# Antibody Fv variants against small ribosomal subunit protein bS6

The target is small ribosomal subunit protein bS6 from Alphaproteobacteria.

Target sequence: MAYYESVLVFRQDLTEPQVKEKAAKFTEIIKELGGNVKSTEFWGLKNLAYVIRKNRKAHYVMLNIELPGEQIAELERRSRIDEDVIRFLNVRVDELATTPSVMMKKNNEEGE

Starting Fv, numbered sequentially along each chain: VH: QITLKESGPTLVKPTQTLTLTCTVSGFSISEMDMHWIRQPPGKALEWLGVILLDGKKLYNAAFMSRLTITKDNSKNQVVLTMNNMDPVDTATYYCAASLVGLGIFYLWGQGTLVTVSS VL: DIQMTQSPSSLSASVGDRVTITCKASQDIENELAWYQQKPGKAPKLLIYLATKRRTGVPDRFSGSGYGTDFTFTISSLQPEDIATYFCQQSDKIPYTFGQGTKLEIK

Predicted starting complex, target first:
Amino acid sequence: MAYYESVLVFRQDLTEPQVKEKAAKFTEIIKELGGNVKSTEFWGLKNLAYVIRKNRKAHYVMLNIELPGEQIAELERRSRIDEDVIRFLNVRVDELATTPSVMMKKNNEEGE
Amino acid sequence: QITLKESGPTLVKPTQTLTLTCTVSGFSISEMDMHWIRQPPGKALEWLGVILLDGKKLYNAAFMSRLTITKDNSKNQVVLTMNNMDPVDTATYYCAASLVGLGIFYLWGQGTLVTVSS
Amino acid sequence: DIQMTQSPSSLSASVGDRVTITCKASQDIENELAWYQQKPGKAPKLLIYLATKRRTGVPDRFSGSGYGTDFTFTISSLQPEDIATYFCQQSDKIPYTFGQGTKLEIK
């Protein structure tokens, strides 16, 4: 198992429920590939420093994941073909944060 | 594993042109925005510019007259060219990758010190 | 260009001390602020992004706060391995700009 900070950037015109649905889709993809999502951070709709594929804003979601190292290429392939994903980045890390994803504070990470 | 490595000359004479290459492993630069950042000895980091995923270039106005950033997707390399070097340009030069669109420098190369002197 | 003013420029503290470093932006940057650690001869390492979010693997003793123009970086209990230079960076607008750094030493 390898650990990744997985950032997904979605086109600006998705609604918040659609962004949550997309995060759930990628959570299922990661499970299908033998991995697990340890936590999800929804960063919200952010102003872009420059235009990306005609978007001036974008929705950012960061997934803290564990995944078999050989499966990262397939996760990236699935990210690349998703029409709503305008950018993605997977950064391998030595370990995920040891502070648990505490349920004390509700935010966009895993919201329903 | 993702790595970024800067290579090129470590000594340049005044007025000469500096060329540095950033070689990237572990991902394709066709999928990321790639930056050059420098740090003069004992001073703050200075952002030089970026080449975007689609090939567009944005430069710091302070350097734009002397600065060119290019990339070669087939070699997975990003190249910095800086004309008319001066001793004040002595610095460690880094390539970096950002979280797309936010300017957060998530990945850094090890850096290469470039000295400009007679 | 957005000016980033960092204070103090150097700081000496004992193991176990609470350390606080501040960063002020010359204009409103919302939460677009990052903090980096840099050890001598090494590349910067991202610790905190979006003012408050800790990068995965960064110990809990590191934290950030602030919004708008005034930002704070805190080490809750200084450890020997935390000796480094720390600096802030605004991620709001090109050209991206950096604080001058705070050199942290153990006394």

All structures here are computer models, and every effect on binding is predicted from them rather than measured.

## Heavy-chain Y106→S

Should the binder carry heavy-chain Y106→S, its affinity for the target is expected to hold steady. In the starting design, this CDR-H3 tyrosine hydrogen-bonds to target E5 and rests against target V91. Serine keeps no lasting contact, but neighboring heavy-chain L107 now meets V91, which may offset the loss of the ring. The starting design remains the incumbent.

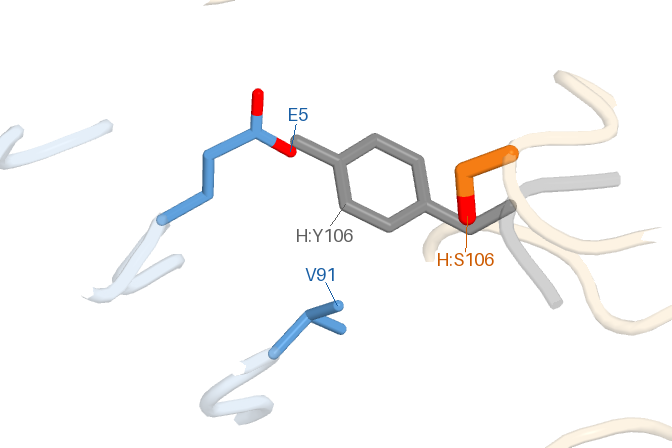
Heavy-chain Y106→S beside target E5 and V91, with the old side chain in gray, the new one in orange and target residues in blue. Throughout, dashed lines are the polar contacts of just the one model drawn; the text goes by what most predictions agree on, which may be fewer bonds.

## Heavy-chain L99→T

All told, the heavy-chain L99→T mutant is predicted to bind the target far more strongly. The CDR-H3 leucine only grazes target V7, W43 and L89, whereas threonine settles against target Y60. Farther away, light-chain T56 gains contact with target T98, and light-chain G57 forms a backbone-to-backbone hydrogen bond with target A97.

A shorter side chain may let the Fv sit better on the target's strands, so the benefit need not come from the Y60 contact itself. This mutant becomes the incumbent.

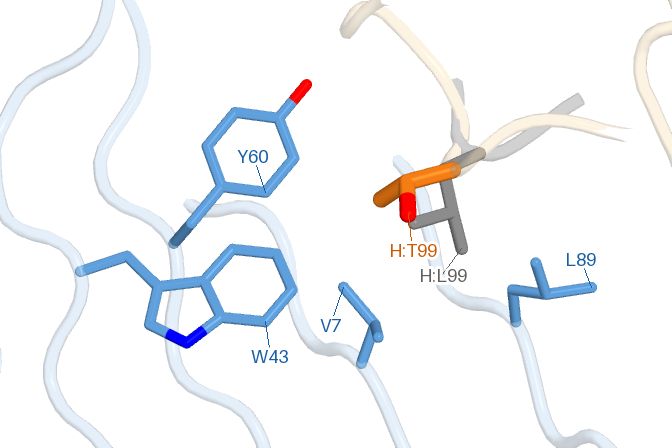
Heavy-chain L99→T among target V7, W43, Y60 and L89.

## Light-chain Y49→H

Following light-chain Y49→H, the modelled complex is less stable. The framework tyrosine, just ahead of CDR-L2, lies against target W43 and hydrogen-bonds to target E41. Histidine keeps the W43 contact but loses the hydrogen bond, probably because it lacks the reach. The contacts of light-chain T56 and G57 with target T98 and A97 also disappear, and the change is dropped.

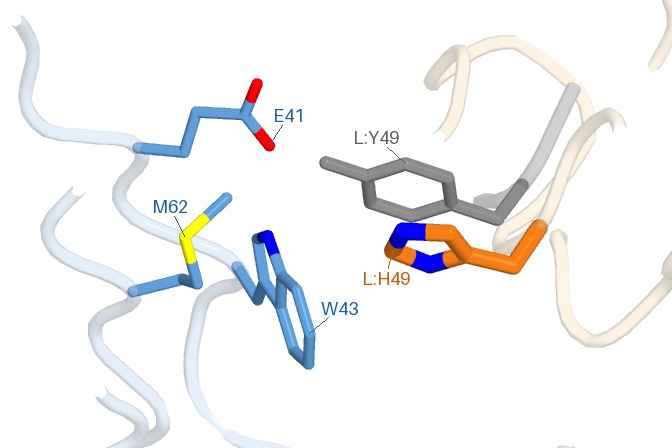
Light-chain Y49→H with target E41, W43 and M62.

## Light-chain Y49→R

With light-chain Y49→R, predicted binding improves. Arginine stays against target W43 and trades the tyrosine's hydrogen bond to target E41 for a salt bridge with target E5. Its long chain and flat, positively charged tip appear well suited to a tryptophan flanked by glutamates.

The surroundings adjust. Light-chain R55 gives up its own bridge to E5, light-chain T56 moves from target T98 to target E5 and V93, and heavy-chain T99 eases away from target Y60. The incumbent now carries heavy-chain L99→T / light-chain Y49→R.

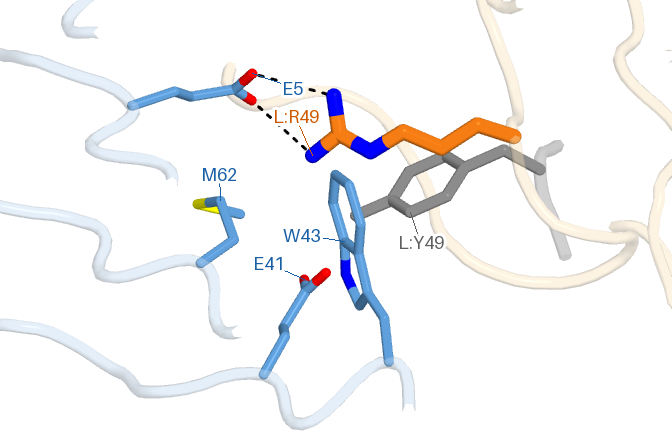
Light-chain Y49→R with target E5, E41, W43 and M62.

## Heavy-chain S98→V

Heavy-chain S98→V is evaluated for its effect on binding, and the computed call is unfavorable. Neither residue does much directly at this CDR-H3 position: serine skims target L89, and valine skims target Y50.

The pose shifts, however. Heavy-chain F27 leaves target L89 for target E76 and F88, heavy-chain E31 pairs with target R80, and the backbone of heavy-chain G101 loses its hydrogen bond to Y50. The branched valine may disturb the loop at a cost the new contacts do not repay. Serine stays.

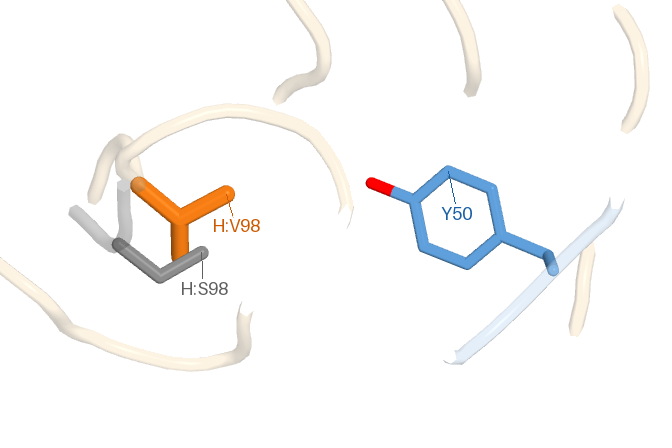
Heavy-chain S98→V near target Y50.

## Heavy-chain G101→L

Grafting heavy-chain G101→L onto the incumbent loosens its predicted grip on the target. This CDR-H3 glycine works through its backbone, which hydrogen-bonds to the backbone of target A49 and to target Y50. Leucine replaces those bonds with packing against target L48, Y50 and R87.

Heavy-chain D33 also loses its hydrogen bond to Y50, although heavy-chain D54 gains one, and heavy-chain K56 and L58 come up against target Y50 and A49, respectively. The added contacts seem a poor substitute for the close backbone approach that glycine permits. The incumbent keeps its glycine.

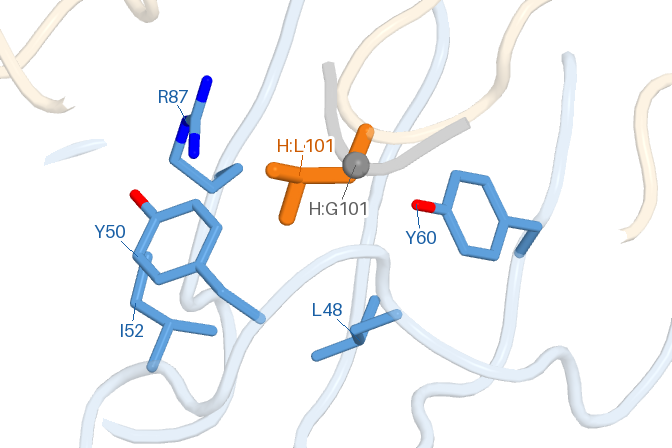
Heavy-chain G101→L among target L48, Y50, I52, Y60 and R87.

## Light-chain E32→V

Should the binder carry light-chain E32→V, its predicted affinity stays about level. The CDR-L1 glutamate forms a salt bridge with target K46, while valine finds no steady partner. As the pose moves, heavy-chain F27 trades target L89 for target E76 and F88, heavy-chain E31 meets target R80, and heavy-chain L102 comes off target W43. The bridge looks dispensable, though the rearrangement may mask its value. The change is not carried forward.

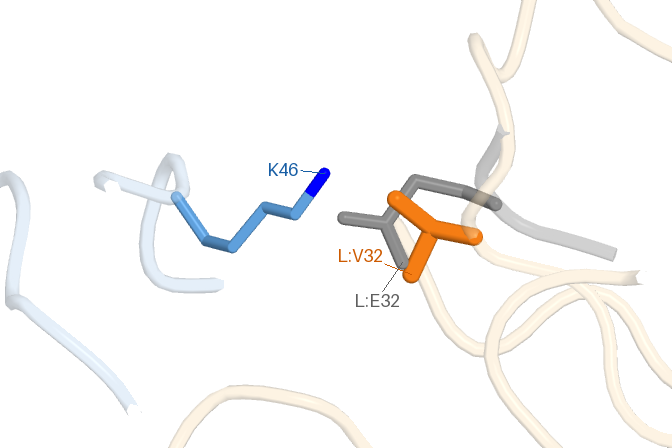
Light-chain E32→V beside target K46.

## Heavy-chain T99→F

All told, the heavy-chain T99→F mutant is expected to bind far more weakly. In the incumbent, threonine only brushes target V7, W43, Y60 and L89. Phenylalanine presses against V7, W43 and L89, and heavy-chain M32 replaces heavy-chain F27 on L89.

An aromatic ring on a hydrophobic patch looks attractive, and the contacts alone do not explain the loss. Since leucine also fares much worse than threonine, the likeliest reading is that this position has little room for bulk. Threonine is retained.

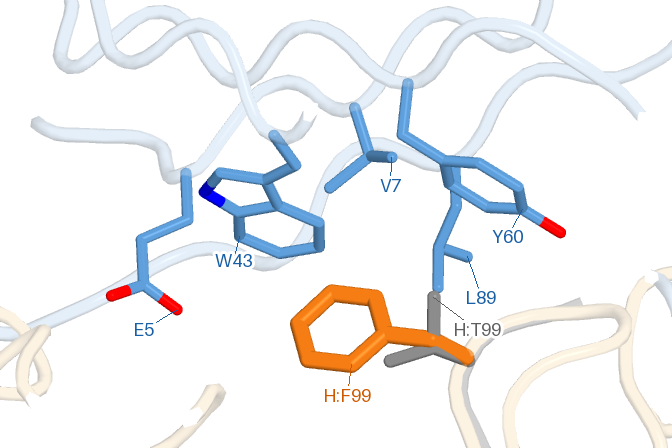
Heavy-chain T99→F among target E5, V7, W43, Y60 and L89.

## Light-chain L50→D

Following light-chain L50→D, the complex is predicted to be far less stable. The CDR-L2 leucine lies against target W43; aspartate abandons it for a salt bridge with target K46. The pose shifts, bringing heavy-chain L102 against K46, while heavy-chain F27 loses target L89 and heavy-chain Y106 loses both L89 and target V91. The charge pair apparently cannot replace nonpolar cover on the tryptophan, and the incumbent stands.

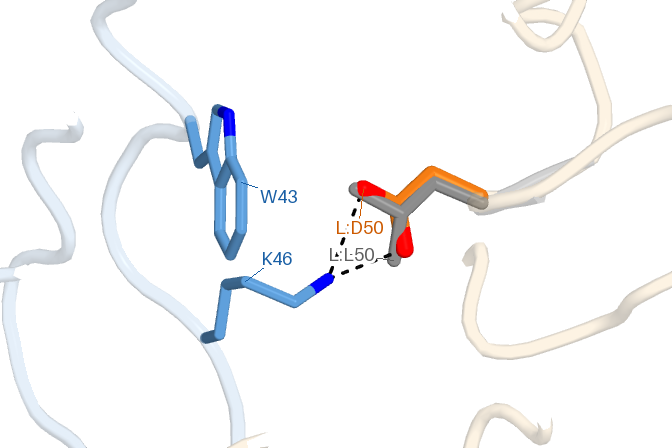
Light-chain L50→D with target W43 and K46, the old binder laid onto the new pose.

## Light-chain I94→R

As for light-chain I94→R, computed binding improves. The CDR-L3 isoleucine has no lasting contact with the target, whereas arginine reaches the backbone of target A49 and donates a hydrogen bond. No other contacts are gained or lost, which suggests that the benefit comes from putting an idle position to use. The incumbent now carries heavy-chain L99→T / light-chain Y49→R / light-chain I94→R.

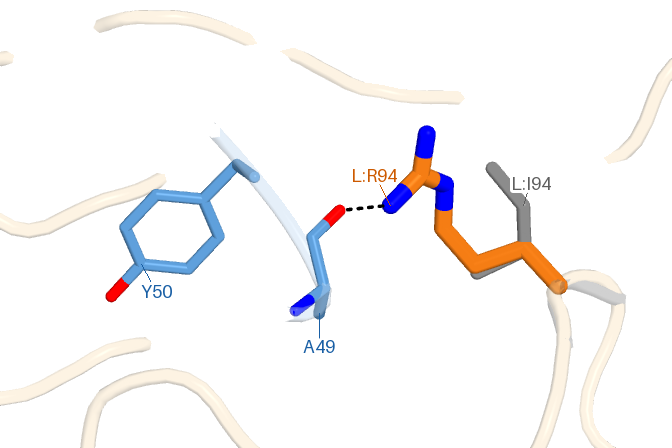
Light-chain I94→R beside target A49 and Y50.

## Heavy-chain E31→K

Heavy-chain E31→K is assessed for its effect on binding, and the prediction is neutral. This CDR-H1 glutamate pairs with target R80 in the starting design but has no steady partner in the incumbent. Lysine forms a salt bridge with target E76 in a shifted pose. Such a bridge may be worth little if water competes for both charges. The incumbent is unchanged.

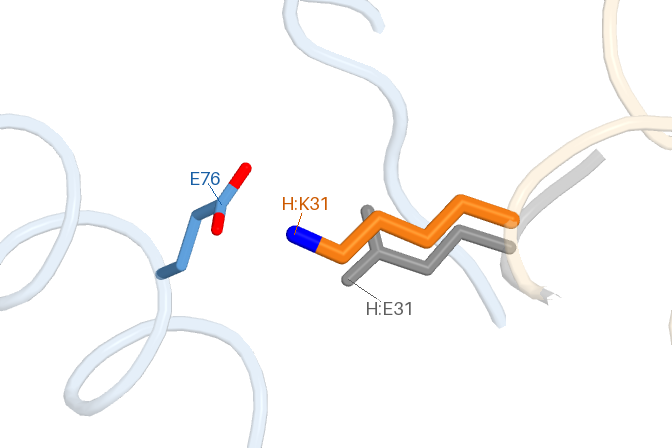
Heavy-chain E31→K beside target E76.

## Heavy-chain D33→K

Grafting heavy-chain D33→K onto the incumbent greatly loosens its modelled grip. The CDR-H1 aspartate both hydrogen-bonds to target Y50 and sits against it. The lysine mutant cannot be placed reliably on the target, so its contacts are unknown. Lysine is longer, opposite in charge and unable to accept a hydrogen bond when protonated, any of which could upset the fit around Y50. Aspartate stays.

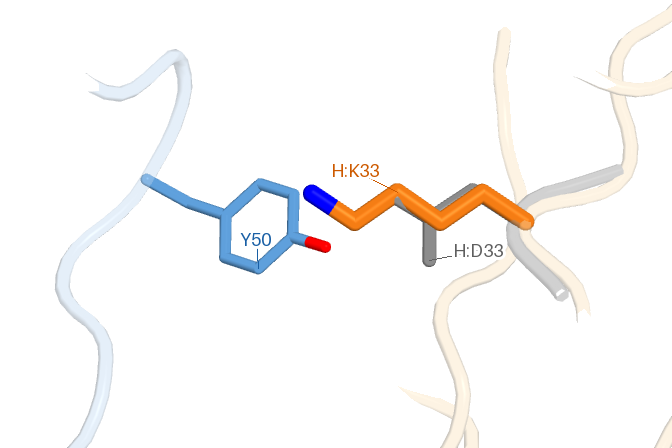
Heavy-chain D33→K near target Y50, with the mutant laid onto the earlier design's pose.

## Light-chain L50→E

Should the binder carry light-chain L50→E, its affinity is expected to fall steeply. Leucine covers target W43, and with glutamate in its place no trustworthy binding arrangement emerges. Taken with the aspartate result, this suggests that the trouble lies in exchanging a hydrophobic group for an acid, and that extra length does not help. The change is discarded.

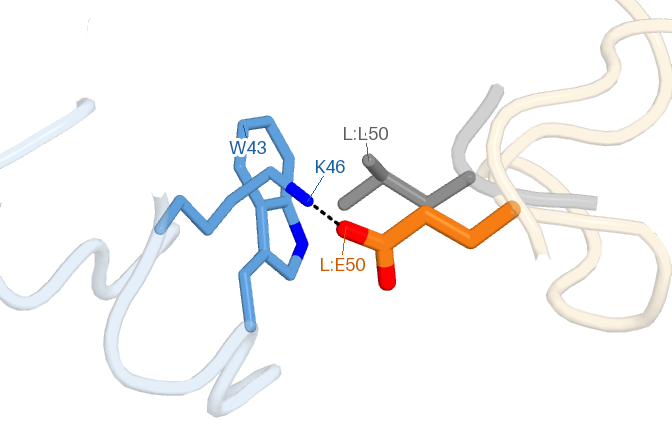
Light-chain L50→E with target W43 and K46.

## Light-chain L50→D with light-chain R94 present

Following light-chain L50→D, this time on the incumbent that includes light-chain R94, the computed complex is again far less stable. Aspartate once more swaps the leucine's contact with target W43 for a bridge to target K46, and the pose moves.

Heavy-chain T99 gains target W43 and Y60, and heavy-chain L102 meets K46. Against that, heavy-chain Y106 leaves target L89, light-chain N31 loses its hydrogen bond to K46, and light-chain R49 loses its bridge to target E5. The penalty holds in both backgrounds, and leucine stays.

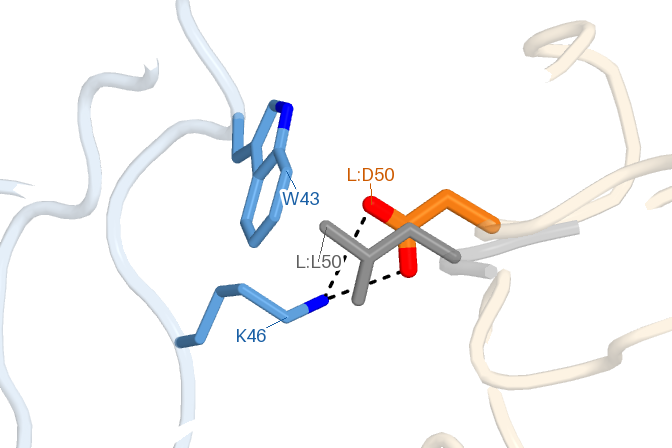
Light-chain L50→D beside target W43 and K46.

## Light-chain R49→T

In the case of light-chain R49→T, predicted binding suffers badly. In the incumbent, arginine bridges to both target E5 and E41 while lying against target W43. Threonine reaches neither acid and scarcely meets the ring. Light-chain R55 recovers its bridge to E5 and heavy-chain T99 returns to target Y60, but these do not make up the difference.

Across arginine, tyrosine, histidine and threonine, the position seems to reward a side chain that can cover W43 and also reach a glutamate. Arginine is retained.

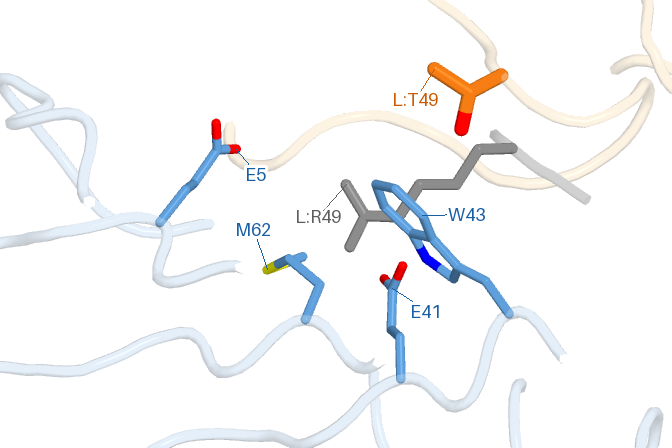
Light-chain R49→T with target E5, E41, W43 and M62.

## Light-chain Y96→W

Light-chain Y96→W is evaluated for its effect on binding, and the computed call is neutral. The CDR-L3 tyrosine makes only glancing contact with target A49. Tryptophan sits more fully against it, and heavy-chain L58 gains contact with target Y50. The contacts do not show why this extra packing brings no benefit, and the incumbent keeps tyrosine.

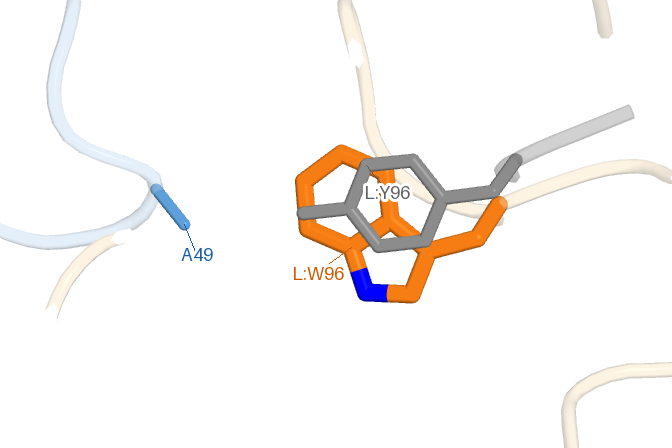
Light-chain Y96→W beside target A49.

## The design with heavy-chain L99→T / light-chain Y49→R / light-chain I94→R

This is the best design of the series. It is predicted to bind far more strongly than the starting Fv, and its interface is modelled with confidence.

Final sequence: VH: QITLKESGPTLVKPTQTLTLTCTVSGFSISEMDMHWIRQPPGKALEWLGVILLDGKKLYNAAFMSRLTITKDNSKNQVVLTMNNMDPVDTATYYCAASTVGLGIFYLWGQGTLVTVSS VL: DIQMTQSPSSLSASVGDRVTITCKASQDIENELAWYQQKPGKAPKLLIRLATKRRTGVPDRFSGSGYGTDFTFTISSLQPEDIATYFCQQSDKRPYTFGQGTKLEIK

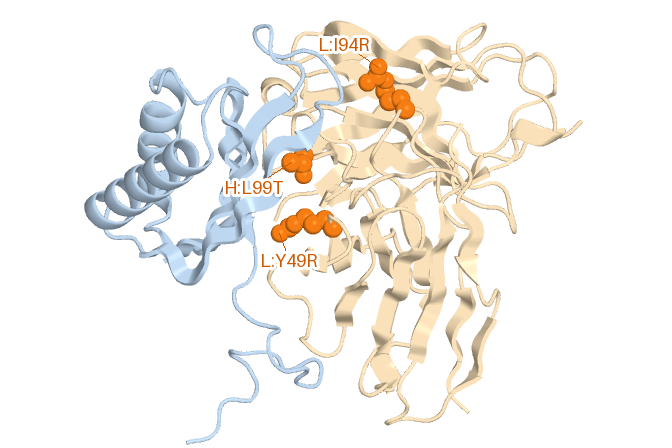
The whole final complex, with the target in pale blue, the binder in pale orange and the side chains that differ from the start as orange spheres.

## What the predictions favor against bS6

Around target W43, the predictions favor nonpolar cover combined with a long, positively charged side chain. Light-chain L50 and heavy-chain L102 lie against the tryptophan, and light-chain R49 does so while pairing with target E5 and E41. Acids at light-chain position 50 are strongly disfavored, even when they reach target K46, and shorter residues such as histidine and threonine fare poorly at light-chain position 49.

At the target loop holding A49 and Y50, they favor hydrogen bonds over added bulk. These come from heavy-chain D33, the backbone of heavy-chain G101 and the long side chain of light-chain R94. Lysine at heavy-chain position 33 is best avoided.

Within CDR-H3, they favor small residues at heavy-chain positions 98, 99 and 101: serine, threonine and glycine, respectively. Larger hydrophobic residues do worse at each, even where they add packing. Heavy-chain positions 31 and 106 and light-chain positions 32 and 96 look more forgiving, although each has been tried with only one substitute.